# Shaping a minibinder against Peptidase M23

The target, Peptidase M23: MRHLKKSVMAIAMAAAMGAGMTTPASAASGDYNNYWFGCNYESSNTFKFRIFYNSNLAGDYRNIGYAVYDFDSVQDGTGYSPLTYCGFRSSGSGQRVKNNAASARNSHATYTGVLYYNSGYKGAADYIWGTVNQLEATYNENASFNWQS

The starting minibinder, 75 residues long: MSKEFEEYKKEVEKLAKEYGIKFIESAIRALAHFLQHKNKTKEEVELLFALAFKEAKEEGDFDPRNFIGRIQKLV

The predicted pose of the binder on its target:
């Protein structure tokens, strides 16, 4: 199992409730973890989706482990903040991720990563099973993200 | 892209025209990639368009990018 175990409580709770039973608290837990822990330098078994500022997996990036309802409105524990690029690379560093991504890599062994044109997992999407050197439907138009089993 | 991808792309373009849905090129490619990866037959793609159109009509929403999303969710 790709470390979606109970030790990653927020993911497990969201997954257990995912069939249309997700609550604001479950979304807040996923948001909180994405916001505070998606920029850890080390590869993480939880944060298997990586979104890049430039095409071809270039430029700055952010790791994402949980669904993102709106890249510009992520619950950070005290309010809402945009997700930003982590500062690992200079190109795109610190900029907002929403509507500002060109490539992505999904390292999850079984789940598909889905980037959506609209917030709330709506609209045309890029379905990402591995490396996508150039986003298509959501190139610089990425508003939300979810996993698909 | 492969010969198979171009066949999916042509089918998507044909059906979009038949249903009066104006896709942008990048959305056509994304949908074609998706349908190819899911190994959909021509007959299945035709059904997906019909079902998505029915849903769009019921909701009064023919925005092309929402329409592609409807197709993708049906799979």
């Amino acid at each position: 199992m790709r470390h979606l175990k109970k030790s990653v409580m927020a993911i497990a709770m969201a997954a257990a409730m995912g069939a249309g039973m997700t609550t604001p608290a479950s979304a807040a837990s996923g948001d909180y973890n994405n916001y505070w822990f998606g920029c850890n330098y080390e590869s993480s078994n939880t944060f298997k989706f990586r979104i890049f500022y430039n095409s071809n997996l270039a430029g700055d990036y952010r790791n994402i482990g949980y669904a993102v309802y709106d890249f510009d409105s992520v619950q950070d524990g005290t309010g809402y903040s945009p997700l930003t690029y982590c500062g690992f690379r200079s190109s795109g560093s610190g900029q907002r991720v929403k509507n500002n991504a060109a490539s992505a890599r999904n390292s999850h062994a079984t789940y598909t990563g889905v980037l959506y044109y609209n917030s709330g997992y709506k609209g045309a999407a890029d379905y990402i099973w591995g490396t996508v050197n150039q986003l298509e439907a959501t190139y610089n138009e990425n508003a939300s993200f979810n996993w698909q089993s | 892209m492969s010969k198979e991808f171009e066949e999916y792309k042509k089918e998507v373009e044909k059906l979009a025209k038949e249903y009066g849905i104006k896709f942008i090129e990048s959305a056509i490619r994304a949908l074609a990639h998706f349908l190819q990866h899911k190994n959909k037959t021509k007959e299945e793609v035709e059904l997906l368009f019909a079902l998505a159109f029915k849903e769009a009509k019921e909701e009064g929403d023919f925005d092309p990018r929402n329409f592609i999303g409807r197709i993708q969710k049906l799979v």

The site spans strands and loops of the target, mixing aromatic side chains (Tyr117, Tyr127, Trp129), small alanines (Ala124, Ala125, Ala137), polar Asn118 and acidic Glu136. The binder's helix 2 lies against Glu136, Ala137, Tyr127 and Trp129, while its helix 4 meets residues between Tyr117 and Tyr127. All structures and binding effects here are model predictions, and experiments might show something different.

## 1. What does Arg65Tyr + Gly69Val do?

Arg65Tyr + Gly69Val is predicted to weaken binding relative to the starting design. On binder helix 4, Arg65 rests against and hydrogen-bonds to target Tyr117, while Gly69 grazes target Gly123 and Ala124. The candidate cannot be placed reliably. Losing arginine or crowding the glycine's space could each be responsible.

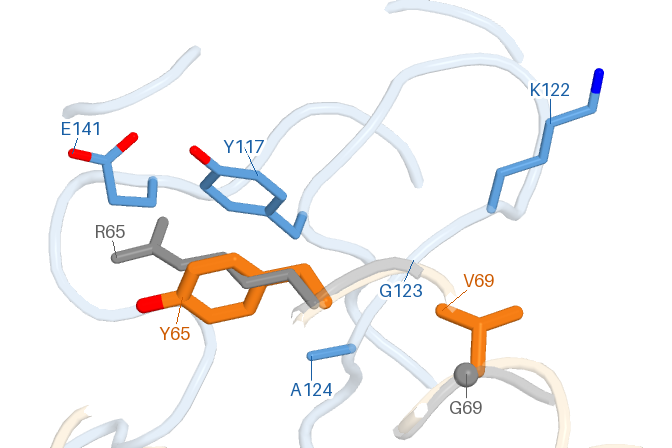
Arg65Tyr + Gly69Val overlaid on the earlier pose near target Tyr117, Gly123 and Ala124, with old side chains gray, new ones orange and target residues blue. The close-ups each come from a single predicted structure, whose polar contacts are dashed; the discussion ignores those that don't recur across predictions.

## 2. How does Arg29Lys fare?

Arg29Lys is predicted to bind worse than the starting design. Arg29, on binder helix 2, forms a salt bridge with target Glu136, and the lysine version has no dependable pose. Since the charge is kept, arginine's reach or broad guanidinium group probably matters.

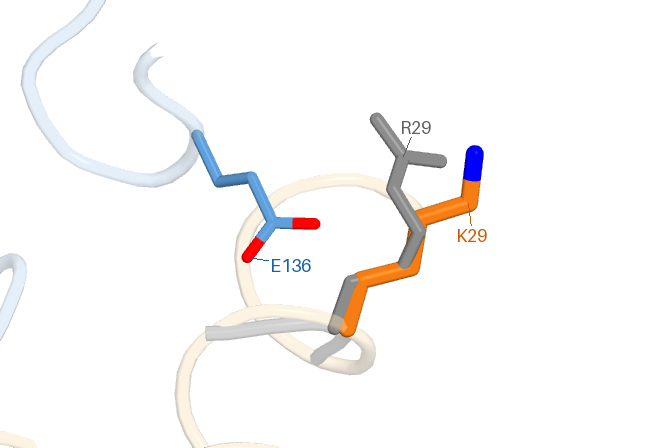
Arg29Lys overlaid on the earlier pose beside target Glu136.

## 3. What happens with Asn66Tyr?

With Asn66Tyr, predicted affinity decreases. Asn66, on binder helix 4, hydrogen-bonds to target Asn118. The candidate's placement is uncertain, but a bulky ring may fit poorly where two small amides meet.

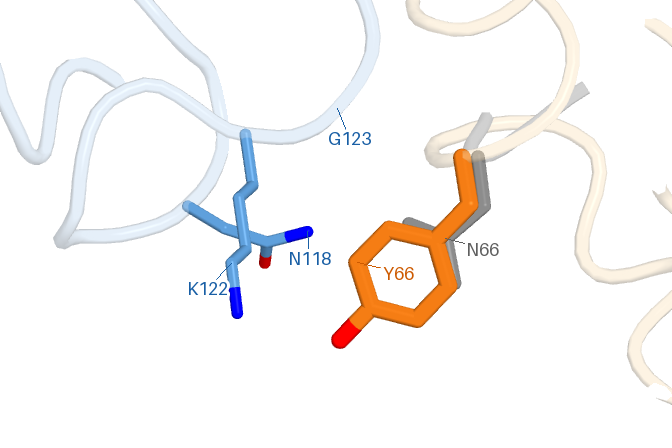
Asn66Tyr overlaid on the earlier pose near target Asn118, Lys122 and Gly123.

## 4. What is the effect of Gln72Met?

Gln72Met is predicted to impair binding. Gln72, on binder helix 4, lies against target Ala125 and Tyr127 and hydrogen-bonds to the Ala125 backbone. Methionine is similar in length but lacks the amide, which may explain why no convincing pose emerges.

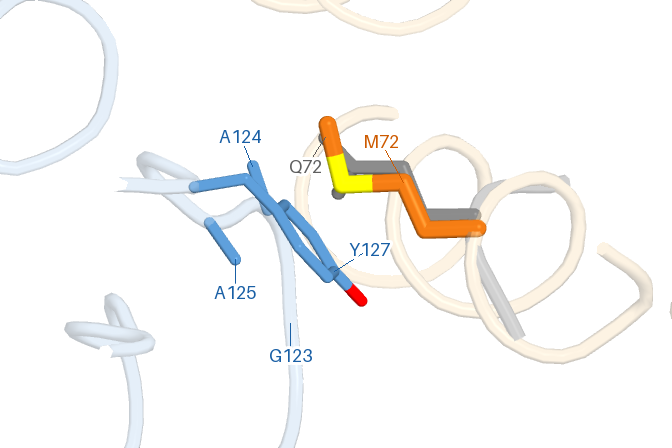
Gln72Met overlaid on the earlier pose near target Ala125 and Tyr127.

## 5. How does Lys38Thr + Gln72Ile compare?

For Lys38Thr + Gln72Ile, predicted binding is weaker, so the starting sequence remains the best design so far. Lys38, on binder helix 2, only brushes target Gln148, and isoleucine cannot reproduce Gln72's hydrogen bond to target Ala125. With two mutations and no reliable pose, their effects cannot be separated.

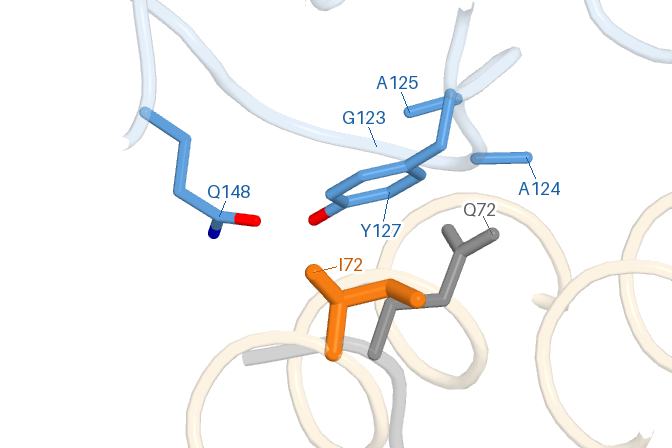
Gln72Ile overlaid on the earlier pose, with target Ala125, Tyr127 and Gln148.

## 6. What does Ala27Asp + His33Arg do?

Ala27Asp + His33Arg is predicted to bind far better and becomes the best design so far. Both mutations sit on binder helix 2. His33's hydrogen bond to target Glu136 gives way to an arginine that lies along that glutamate and forms a salt bridge with it. Binder position 27 stays peripheral, skimming target Ala137 and now Ala124 too.

On helix 4, binder Arg65 and Lys73 gain hydrogen bonds to the backbones of target Ala137 and Tyr121, respectively. The new charge pair is a plausible cause, though neither mutation is tested alone.

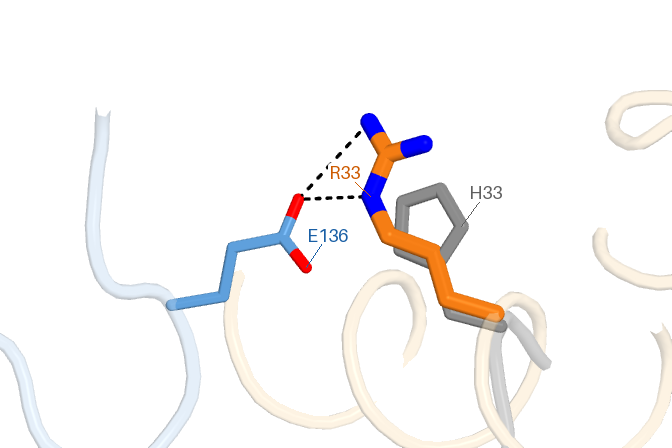
His33Arg beside target Glu136.

## 7. What comes of Ser26Arg + Arg65Lys?

Ser26Arg + Arg65Lys is predicted to bind worse than the best design so far. On binder helix 2, Arg26 keeps serine's contacts with target Glu136, touches Tyr139 and adds a salt bridge to Glu141. Binder Lys65 retains what Arg65 now does, including its own salt bridge to Glu141. The contacts do not explain the decline, and neither mutation is kept.

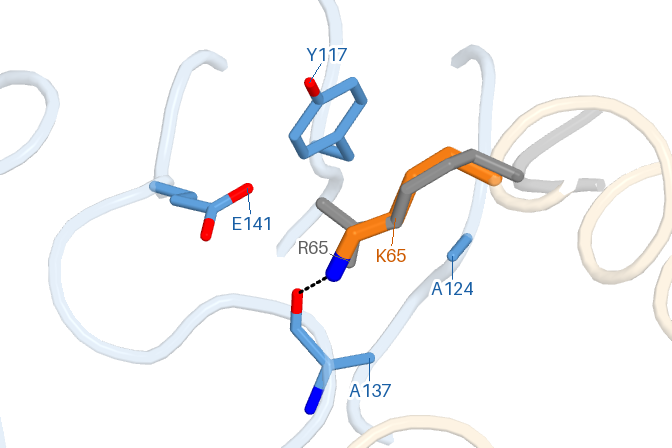
Arg65Lys among target Tyr117, Ala124, Ala137 and Glu141.

## 8. How does His37Phe fare?

With His37Phe, predicted affinity decreases sharply. His37, on binder helix 2, both leans on and hydrogen-bonds to target Trp129 in the best design so far. The candidate has no trustworthy pose. Phenylalanine offers a ring without nitrogens, suggesting that histidine's polarity matters here.

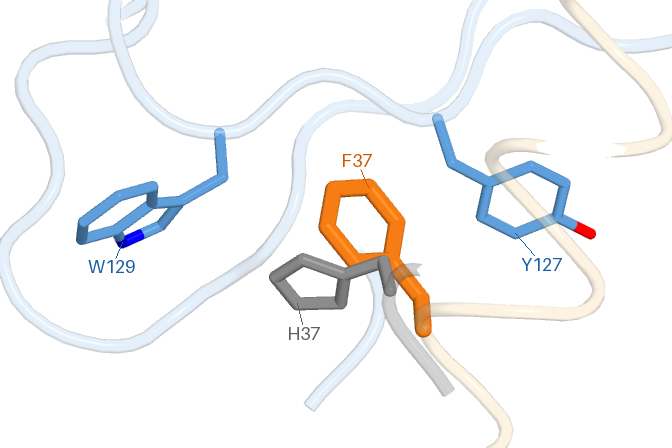
His37Phe near target Tyr127 and Trp129.

## 9. What happens with Ser26Lys?

Ser26Lys is predicted to strengthen binding and is carried forward. The binder gives up serine's hydrogen bond to the target's Glu136 backbone. Lysine instead lies across target Glu136 and Ala137, hydrogen-bonds to the Tyr139 backbone and forms a salt bridge with Glu141.

A long, positive side chain seems to suit this acidic loop. Arginine also reaches Glu141 in candidate 7, where the accompanying Arg65Lys may mask a benefit.

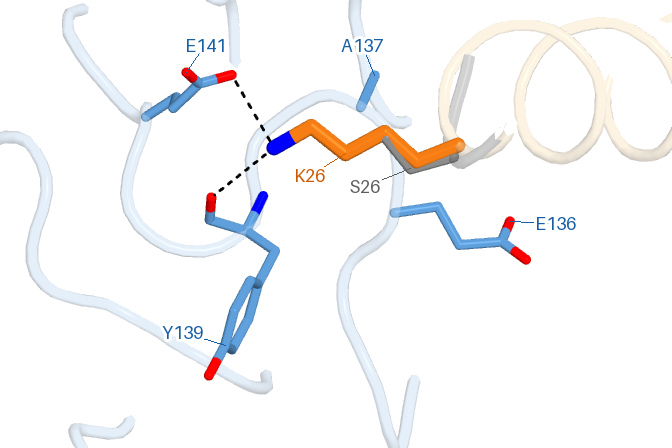
Ser26Lys among target Glu136, Ala137, Tyr139 and Glu141.

## 10. What is the effect of Ala30Lys + Arg65Phe?

Ala30Lys + Arg65Phe is predicted to bind far worse than the best design so far. Ala30, on binder helix 2, sits against target Ala137, whose backbone also takes a hydrogen bond from binder Arg65. The candidate cannot be placed with confidence. Lysine may crowd that spot and phenylalanine cannot supply arginine's charge, so either could contribute.

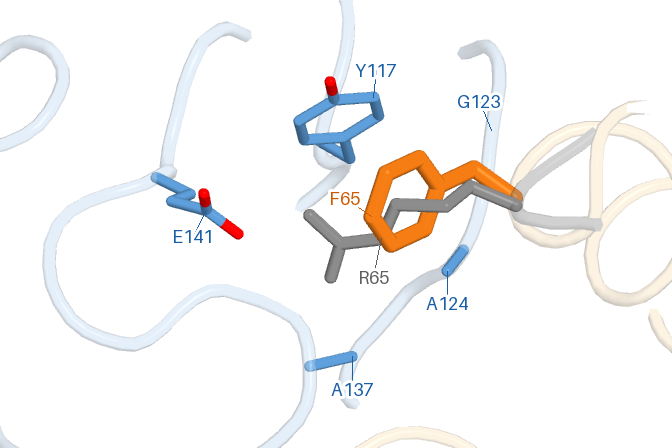
Arg65Phe overlaid on the earlier pose near target Tyr117, Ala137 and Glu141.

## 11. What does Arg65Ile do?

Arg65Ile is predicted to impair binding severely. Binder Arg65 rests on target Tyr117, pairs backbone to backbone with Ala124, hydrogen-bonds to the Ala137 backbone and forms a salt bridge with Glu141. Isoleucine yields no reliable pose, probably because a short hydrocarbon cannot replace arginine's polar tip.

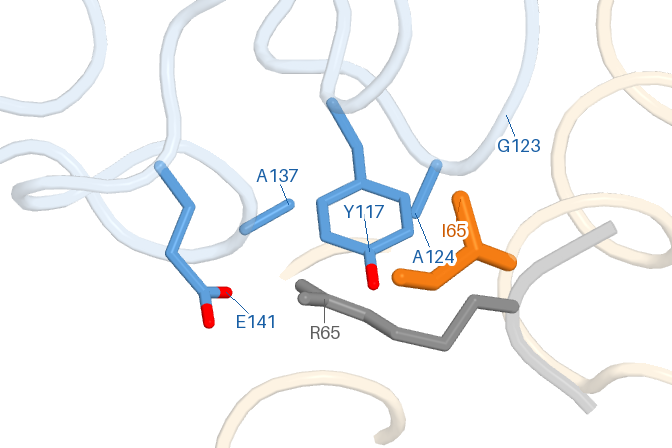
Arg65Ile overlaid on the earlier pose near target Tyr117, Ala124, Ala137 and Glu141.

## 12. How does His37Lys + Gln72Leu compare?

Predicted binding is much weaker with His37Lys + Gln72Leu. The binder loses the ring that hydrogen-bonds to target Trp129 and the amide that bonds to target Ala125. Both losses may matter, but the candidate's placement is unresolved and their shares are unknown.

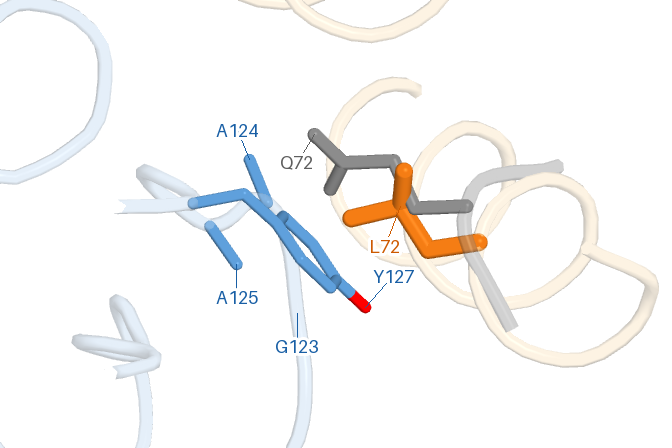
Gln72Leu overlaid on the earlier pose near target Ala125 and Tyr127.

## 13. What does Gln72Met do in the current design?

Here Gln72Met is predicted to weaken binding greatly. The binder's methionine still touches target Ala125 and Tyr127, but the hydrogen bond to the Ala125 backbone disappears and the binder shifts. Together with candidate 4, this suggests that glutamine's amide holds helix 4 in place in a way that nonpolar contact cannot.

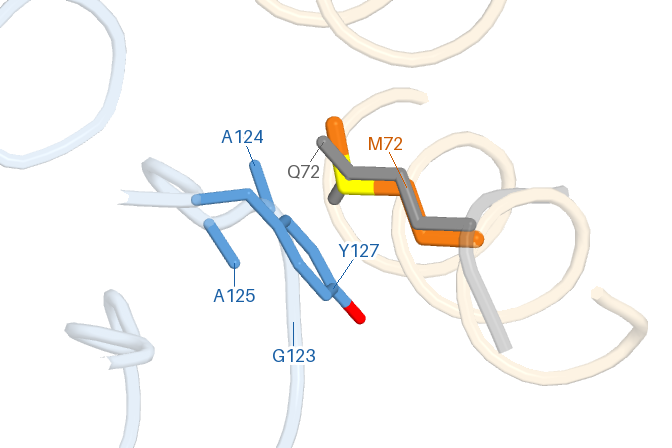
Gln72Met near target Gly123, Ala124, Ala125 and Tyr127.

## 14. What comes of Arg65Val?

With Arg65Val, predicted affinity decreases steeply. No dependable pose is found. Valine is short and uncharged, so it presumably forfeits binder Arg65's links to target Ala137 and Glu141. Its branched shape is also generally less favorable in a helix.

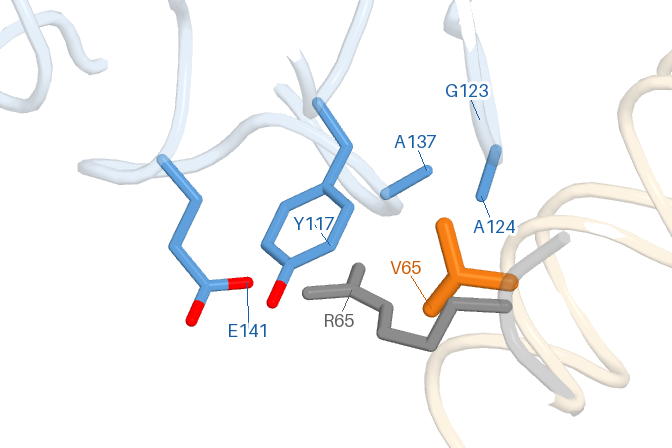
Arg65Val overlaid on the earlier pose near target Tyr117, Ala137 and Glu141.

## 15. How does Phe34Val fare?

Phe34Val is predicted to improve binding and joins the best design so far. On binder helix 2, Phe34 touches target Tyr127 and Trp129, whereas valine meets only Tyr127. Binder Arg29 now settles against target Glu136, while binder Lys26 loses its hydrogen bond to target Tyr139, and binder Ala30 its contact with target Ala137.

The smaller side chain may let the helix sit more comfortably, but the contacts alone do not explain the gain.

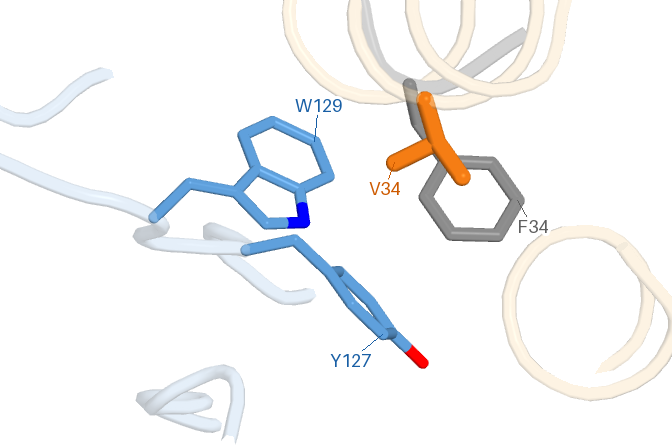
Phe34Val near target Tyr127 and Trp129, with the old binder overlaid on the new pose.

## 16. What happens with Arg65Trp?

Arg65Trp is predicted to bind far worse than the best design so far. The candidate has no credible pose. Tryptophan might offer a broad surface to target Tyr117, but it cannot replace binder Arg65's salt bridge with target Glu141, so bulk appears to be a poor substitute.

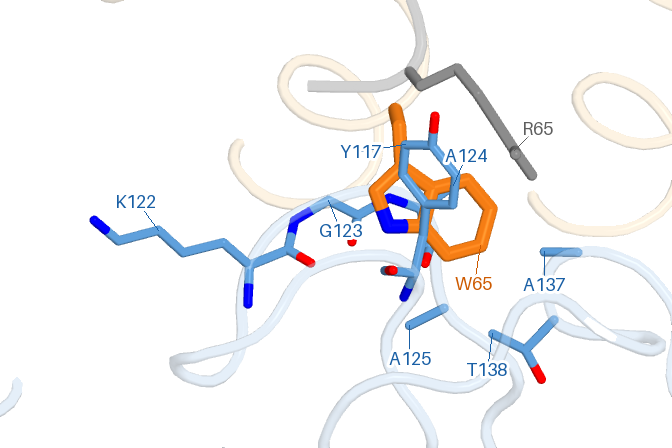
Arg65Trp overlaid on the earlier pose near target Tyr117, Ala124 and Ala137.

## Which design comes out best?

The best design overall carries Ser26Lys + Ala27Asp + His33Arg + Phe34Val. It is predicted to bind far better than the starting design, and its interface is modelled with confidence.

Its sequence: MSKEFEEYKKEVEKLAKEYGIKFIEKDIRALARVLQHKNKTKEEVELLFALAFKEAKEEGDFDPRNFIGRIQKLV

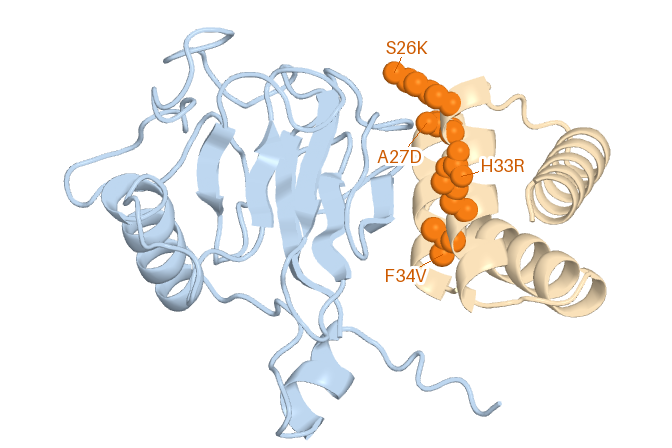
The whole final complex, with the target pale blue, the binder pale orange and side chains that differ from the start as orange spheres.

## What does this target want from a binder?

On helix 2, the predictions favor long, positive side chains facing the target's acidic loop: Lys26 toward target Glu141, and Arg29 and Arg33 toward target Glu136. The evidence for Arg33 is shared with Asp27. Further along, they favor valine over phenylalanine at position 34, against target Tyr127, and histidine's polar ring at 37, against target Trp129.

On helix 4, they favor side chains that make hydrogen bonds, often to the target's backbone. Binder Arg65 links target Tyr117, Ala124, Ala137 and Glu141, while the amides of binder Asn66 and Gln72 engage target Asn118 and Ala125. Binder Ile68 and Lys73 also meet target Ala124 and Tyr121, respectively, though neither is varied.

The predictions argue against hydrophobic or aromatic replacements at binder positions 37, 65, 66 and 72, even beside the target's aromatic rings. They also caution against treating lysine and arginine as interchangeable, since at position 29 that swap alone is predicted to weaken binding.